# Binder design against a Lactiplantibacillus DUF1801 protein

The target is a DUF1801 domain-containing protein from Lactiplantibacillus.

Target sequence: MPFYEHDKQYVSIAAYQAHVSLSISADLDDATLTAAKTAGYATGQKRLNIGLDQPVPVALVRQVLQLIA

Starting minibinder: MEEEKKEKEEKIELIDKIKEVAVKILEKLKEYIKKRNENGNEEPEPDIAEEQIEIVANVSPKTLKKLMELTKAIMDAAEDLRKKALEEAEEEEE

Folding the sequences together gives this model.
Amino acid sequence: MPFYEHDKQYVSIAAYQAHVSLSISADLDDATLTAAKTAGYATGQKRLNIGLDQPVPVALVRQVLQLIA
Amino acid sequence: MEEEKKEKEEKIELIDKIKEVAVKILEKLKEYIKKRNENGNEEPEPDIAEEQIEIVANVSPKTLKKLMELTKAIMDAAEDLRKKALEEAEEEEE
Repeated sequence: MPFYEHDKQYVSIAAYQAHVSLSISADLDDATLTAAKTAGYATGQKRLNIGLDQPVPVALVRQVLQLIA
Repeated sequence: MEEEKKEKEEKIELIDKIKEVAVKILEKLKEYIKKRNENGNEEPEPDIAEEQIEIVANVSPKTLKKLMELTKAIMDAAEDLRKKALEEAEEEEE
């Protein structure tokens, strides 16, 4: 469940043993999915995963947040 | 009355909320790291585990650092998006 919501929109983060995740209330568009895969980051339908050995991809994070902003 | 104006206000409000939450998460993560250092690297159950960091008690310092980096990136991105939204509103008023 999201840790906060505003009118059907949410942003969520989670930490796991091997990665951290950024999730949003909207589907990632094709451009964002392609950019993430090209840069080497795993994705789900609404999620960007960042491995512990990977740098946090600032541009991708901004792009993901822009989908709901 | 105007749906476009209402949508812009909701967008800015969401962005401001994301920034506010990111600041709170950063502060709570700093407290967790401080508690771990004071407890001699014991992993006590954190008080805010019911939120976005519920599994923090089982994660390494490397994972906590990455979570802090992600939270900061979210905060910076929210600030950038807020500035862009305000600039676009000013251009349309011309």

All structures and binding effects described here, however plausible, are computed rather than measured.

## The binder's loops and flanking helices

The first candidate combines V56E, in a binder loop, with A85R, in helix 2, and is predicted to improve binding. Neither original residue keeps contact with the target. E56 now lies against target Y16 and hydrogen-bonds to the backbones of A15 and Q17, while R85 reaches the backbone of the target's terminal A69. Binder Q52 and E54 also pair with the backbone of target I13, as helix 1 releases target F3. This pairing along a target strand may explain the gain, though neither mutation can be credited alone. The candidate becomes the incumbent, the design on which further mutations are made.

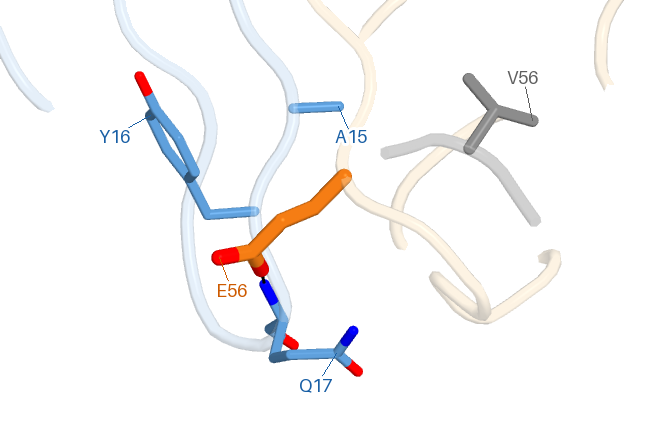
V56E beside target A15, Y16 and Q17, with the old binder overlaid on the new pose, the old side chain gray, the new one orange and target residues blue. Only one of the repeated predictions is pictured each time, with dashes for its possible hydrogen bonds; only those that persist from model to model count as bonds in the text.

With L14I in helix 1 and Q52G in a loop, the ranking is essentially unchanged, and the incumbent stays. I14 loosens the leucine's contacts with target Q9 and I68. G52 keeps the backbone bond to target I13, which needs no side chain, and adds bonds to M1 and P2.

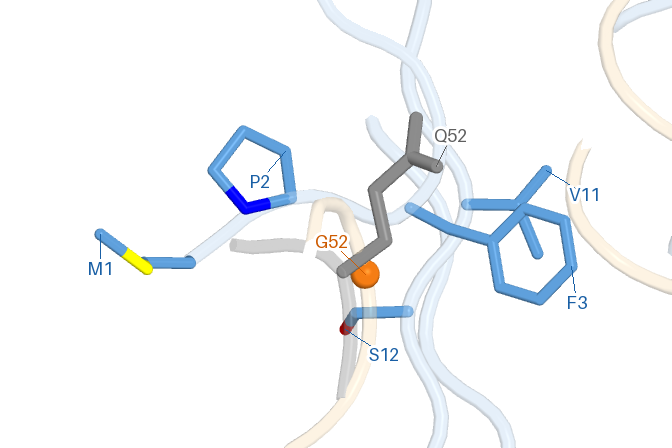
Q52G with target M1, P2, F3, V11 and S12.

The modelled interface improves with P46V and L67S, and both are carried forward. Loop position 46 makes no lasting target contact in either form. In helix 2, L67 rests against target I13, A15 and V20, whereas serine only grazes the last two. Binder T63 gains a hydrogen bond to the backbone of target Y16, and E54 meets target A14, so the smaller residue may let the strand region settle closer.

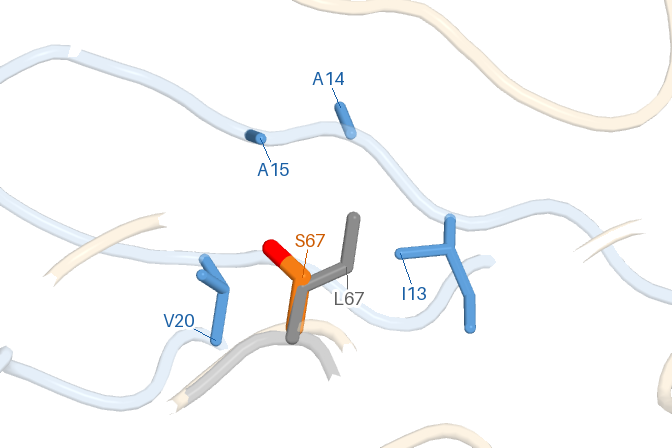
L67S with target I13, A14, A15 and V20.

## Helix 2 and its neighbours

A candidate carrying I55M, in the binder's strand, and T63L, in helix 2, ranks lower and is discarded. M55 loses the isoleucine's contact with target A15. L63 still touches target A15 and L52, but has no hydroxyl to bond with the Y16 backbone. Binder E56 also loses its bonds to target A15 and Q17, suggesting a disturbed polar network.

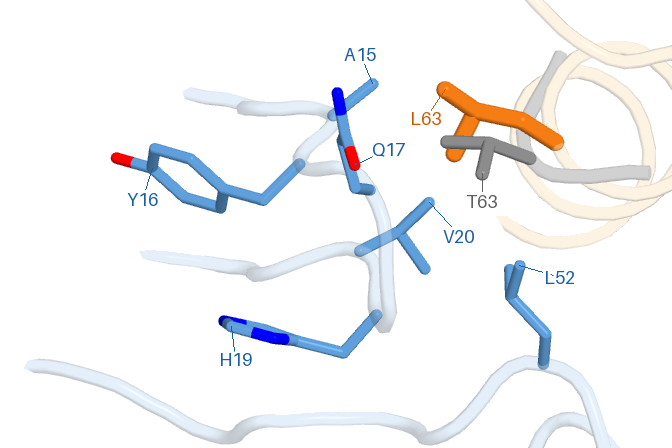
T63L with target A15, Y16, Q17, H19, V20 and L52.

K62F and L81M, both in helix 2, leave predicted binding about level and are not kept. Phenylalanine gives up the lysine's salt bridge to target D53 and only brushes L52. Methionine retains target L65 and Q66 and extends to A69. Either the effects offset each other or both are small.

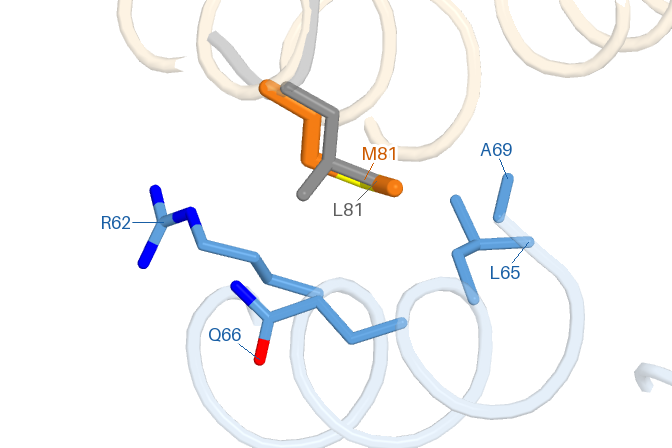
L81M with target R62, L65, Q66 and A69.

Nor does the ranking move with I25Y in helix 1 and I53M in the strand. Y25 keeps the contact with target I13 and adds a hydrogen bond to the A15 backbone, while position 53 stays marginal. Binder L70 and T71 lose target I13, and I55 loses A15, perhaps cancelling the gain. The incumbent is retained.

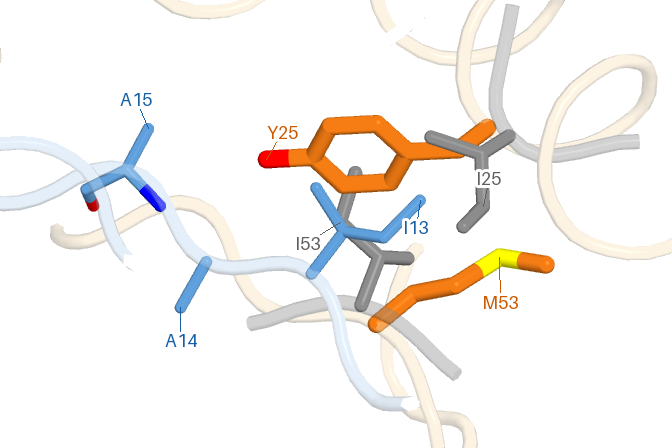
I25Y and I53M with target I13, A14 and A15.

The pair K17R and S67A is predicted to bind much like the incumbent, which stands. Helix 1 position 17 stays clear of the target with either cation. Alanine, like serine, touches target A15 and V20 only lightly, which suggests that small size matters more at 67 than the hydroxyl.

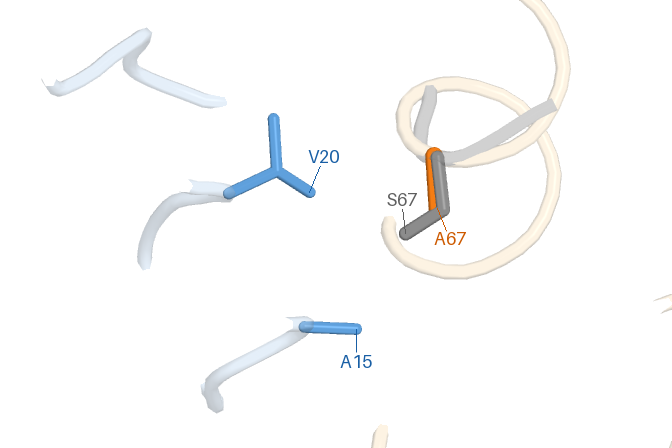
S67A with target A15 and V20.

When T71I and A78D enter helix 2, the modelled interface deteriorates sharply, and both are dropped. Position 71 contacts target I13 before and after. A78 lies just within reach of target L65, but aspartate makes no stable contact, and binder E56 and V59 lose their side-chain contact with target Q17. An unpartnered charge beside a hydrophobic surface is a plausible cost.

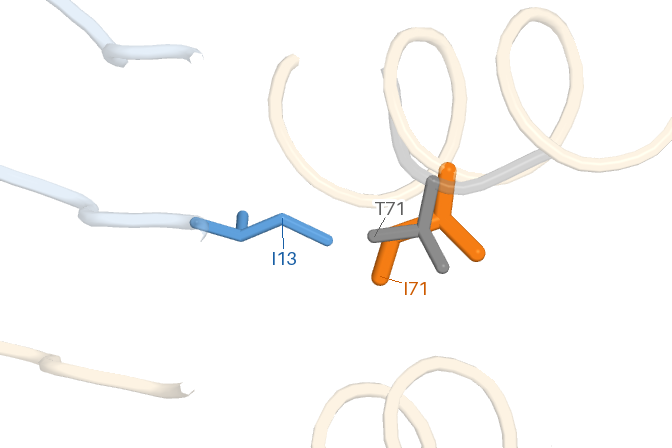
T71I with target I13.

I15V in helix 1, together with T63Y, is predicted to impair binding severely and is rejected. The shorter V15 nearly loses target A69. Y63 bonds to the backbone of target A15 instead of Y16 and leaves L52, while binder I55 and E56 lose their hold on A15. As with leucine, a larger residue at 63 seems to crowd the strand pairing, although both candidates carry a second mutation.

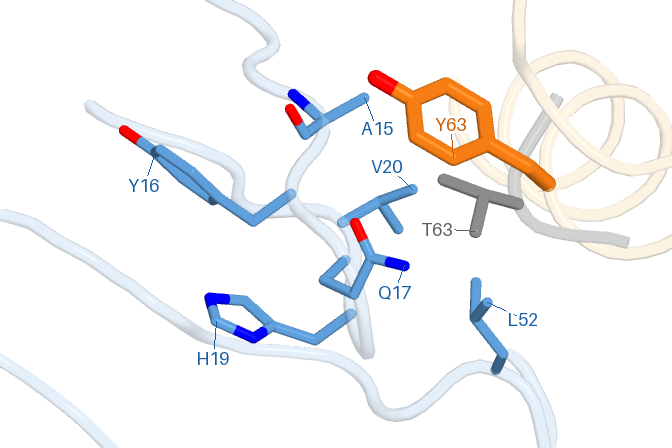
T63Y with target A15, Y16, Q17, H19, V20 and L52.

## The target's Q9–Q17 segment

L14I returns alongside Q52Y, and this candidate ranks higher, becoming the incumbent. Position 14 meets target Y10 with either side chain, and Y52 preserves the backbone bond to target I13. Binder V21 gains target Q9 and V11, while T71 and I74 draw away from I13. The earlier neutral result with L14I hints that tyrosine contributes, but the background differs, and the mutated residues' own contacts do not explain the gain.

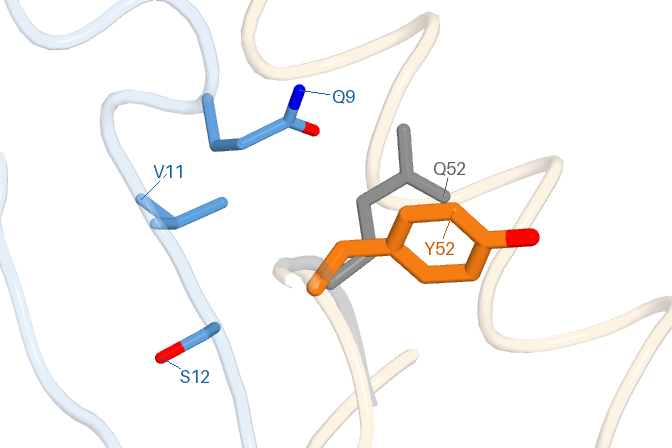
Q52Y with target Q9, V11 and S12.

In helix 1, I15L and K17M make no appreciable difference to predicted binding and are set aside. Leucine covers target A69 as isoleucine does. Methionine weakens the lysine's contact with target Y10, which therefore appears dispensable.

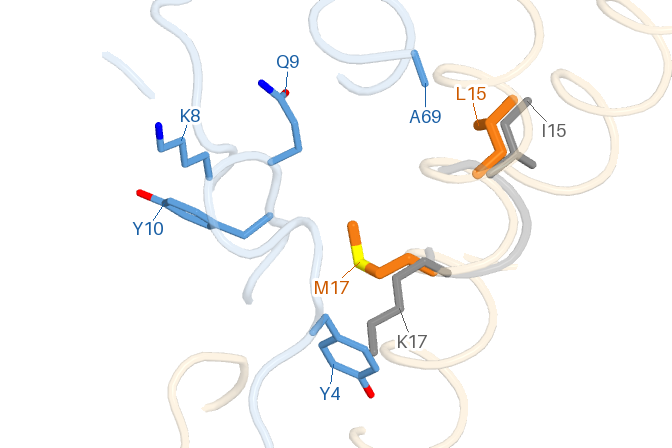
K17M and I15L with target Y4, K8, Q9, Y10 and A69.

A candidate with E54H in the strand and L70P in helix 2 is predicted to bind far worse and is discarded. The binder adopts a different pose. E54's backbone bonds to target I13 and A15 disappear, as do its contacts with A14 and Y16. L70 sits among target I13, V20, L22, I50 and V56, whereas P70 merely grazes F3. Proline lacks a backbone amide hydrogen and may distort the helix, though histidine could share the blame.

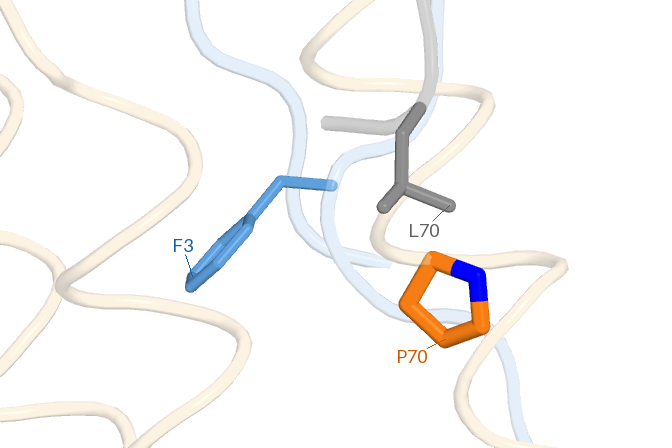
L70P with target F3, the old binder overlaid on the new pose.

L29F in helix 1 and E56P in the loop also rank far lower, leaving the incumbent in place. F29 loses a faint contact with target I13. P56 rests against target A15, but E56's hydrogen bonds to A15 and Q17 are gone. Proline cannot donate a backbone hydrogen bond, a likely handicap where the chains pair.

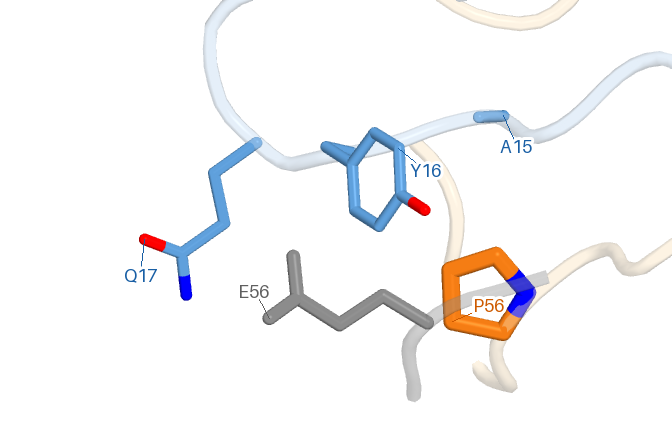
E56P with target A15, Y16 and Q17.

The modelled interface deteriorates markedly with E56L and S67V, neither of which is kept. L56 has no persistent target contact, V67 only skims the surface, and helix 1 shifts from target Y10 towards Y4. Leucine has an ordinary backbone, yet fails to pair, as does the starting valine. The glutamate side chain may therefore help position this loop, although added bulk at 67 could also interfere.

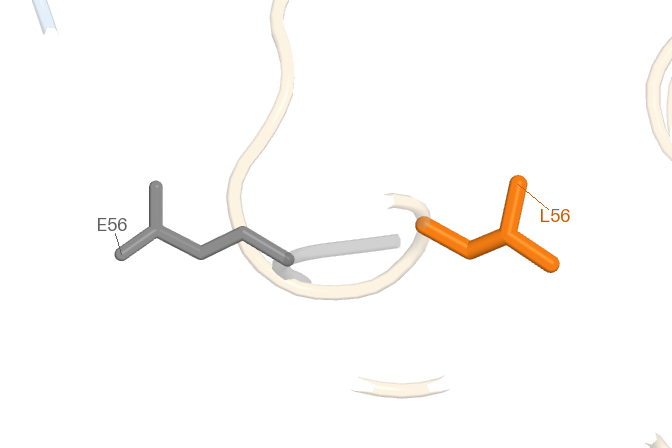
E56L, with the old binder overlaid on the new pose and no target residue near enough to draw.

## The hydrophobic surface and its rim

With E54Q and L70A, the ranking holds steady and the incumbent remains. Q54 keeps the backbone bonds to target I13 and A15 but loses Y16. A70 retains only light contact with the leucine's hydrophobic pocket. Neither the charge at 54 nor the bulk at 70 seems essential, so the E54H and L70P result more likely reflects disrupted geometry.

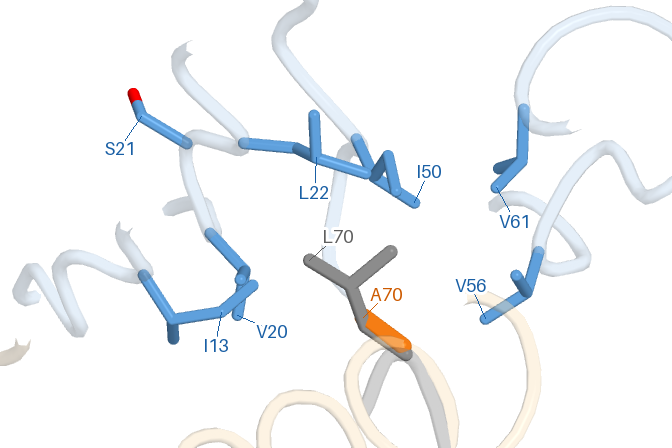
L70A with target I13, V20, S21, L22, I50, V56 and V61.

V21T in helix 1 and I53V in the strand are predicted to be roughly neutral and are not adopted. Threonine, similar to valine in shape, keeps target V11 but loses Q9. Position 53 still only brushes target I13, and a new salt bridge from binder K17 to target D7 brings no net gain.

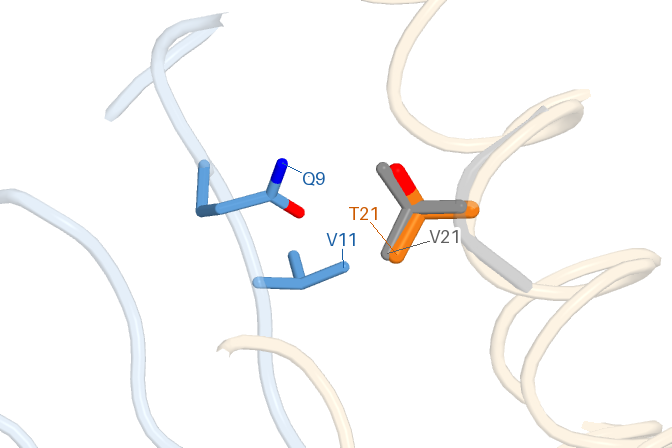
V21T with target Q9 and V11.

Combining I18A in helix 1 with T71I gives a candidate that ranks alongside the incumbent without replacing it. Alanine weakens the contacts with target V11 and I68, and I71 loses threonine's slight contact with target I13. Since T71I is tolerated here, A78D becomes the likelier cause of that earlier pair's large drop.

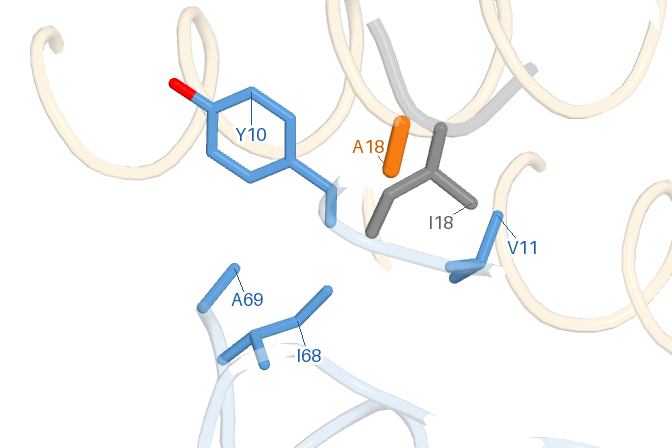
I18A with target Y10, V11, I68 and A69.

I15R and R85F, one in each helix, are predicted to impair binding greatly and are rejected. R15 still lies against target A69, but F85 cannot supply arginine's hydrogen bond to that residue's backbone. Helix 1 also loses contacts with target Q9 and Y10. The missing bond, the new charge at 15, or both may be responsible.

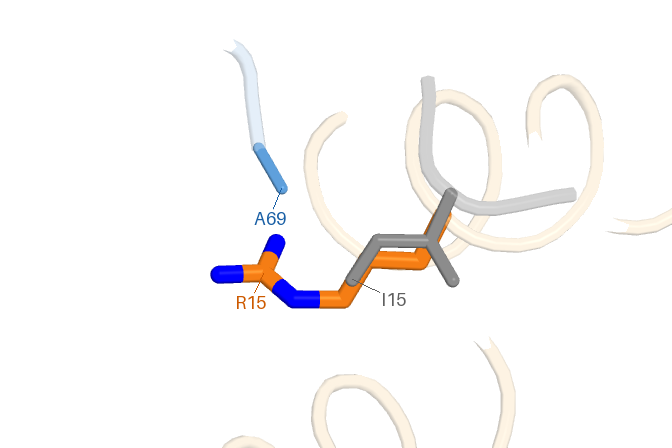
I15R with target A69.

Helix 2 mutations S67I and E69Q yield a candidate predicted to bind worse, so the incumbent stays. Position 69 grazes target V56 either way. I67 makes fuller contact with target I13, A14 and A15, but binder E54 loses target A14 and V59 loses target Q17. Bulk at 67 again seems to compete with the strand region.

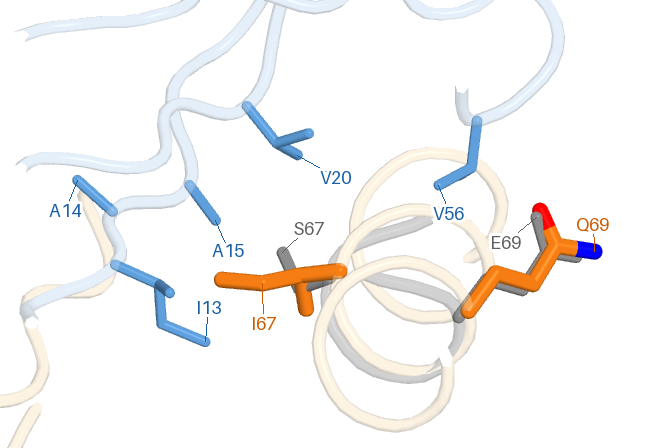
S67I and E69Q with target I13, A14, A15, V20 and V56.

## The interface as a whole

The best design carries L14I, P46V, Q52Y, V56E, L67S and A85R. It ranks far above the start, and its interface is predicted with confidence.

Final sequence: MEEEKKEKEEKIEIIDKIKEVAVKILEKLKEYIKKRNENGNEEPEVDIAEEYIEIEANVSPKTLKKSMELTKAIMDAAEDLRKKRLEEAEEEEE

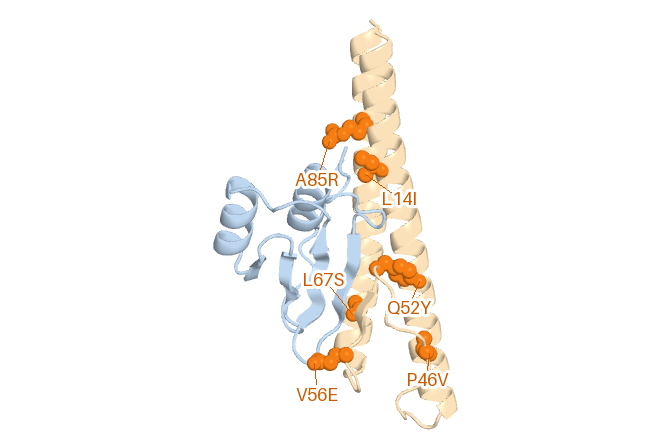
The final complex, with the target pale blue, the binder pale orange and side chains that differ from the start as orange spheres.

The predictions favor a binder that pairs its backbone with target I13 and A15 through positions 52, 54 and 56. The preferred residues are tyrosine at 52, glutamate or glutamine at 54, and glutamate at 56, beside target Y16 and Q17. Next to this pairing, they favor threonine at 63, bonded to the target's Y16 backbone, and a small serine or alanine at 67.

Around these, the models place binder L70 in the pocket of target I13, V20, L22, I50 and V56, although alanine is tolerated. Isoleucine or leucine at 15 and arginine at 85 meet target A69. Binder L81 against target L65 and Q66, and the D80 salt bridge to target R62, persist from the start, but their necessity is not established.

The predictions disfavor proline at 56 or 70, hydrophobic residues at 56, larger side chains at 63 or 67, aspartate at 78, and I15R combined with R85F. Because mutations come in pairs, each single-position preference remains an inference. Overall, keeping the backbone pairing intact appears to matter more than adding hydrophobic contact.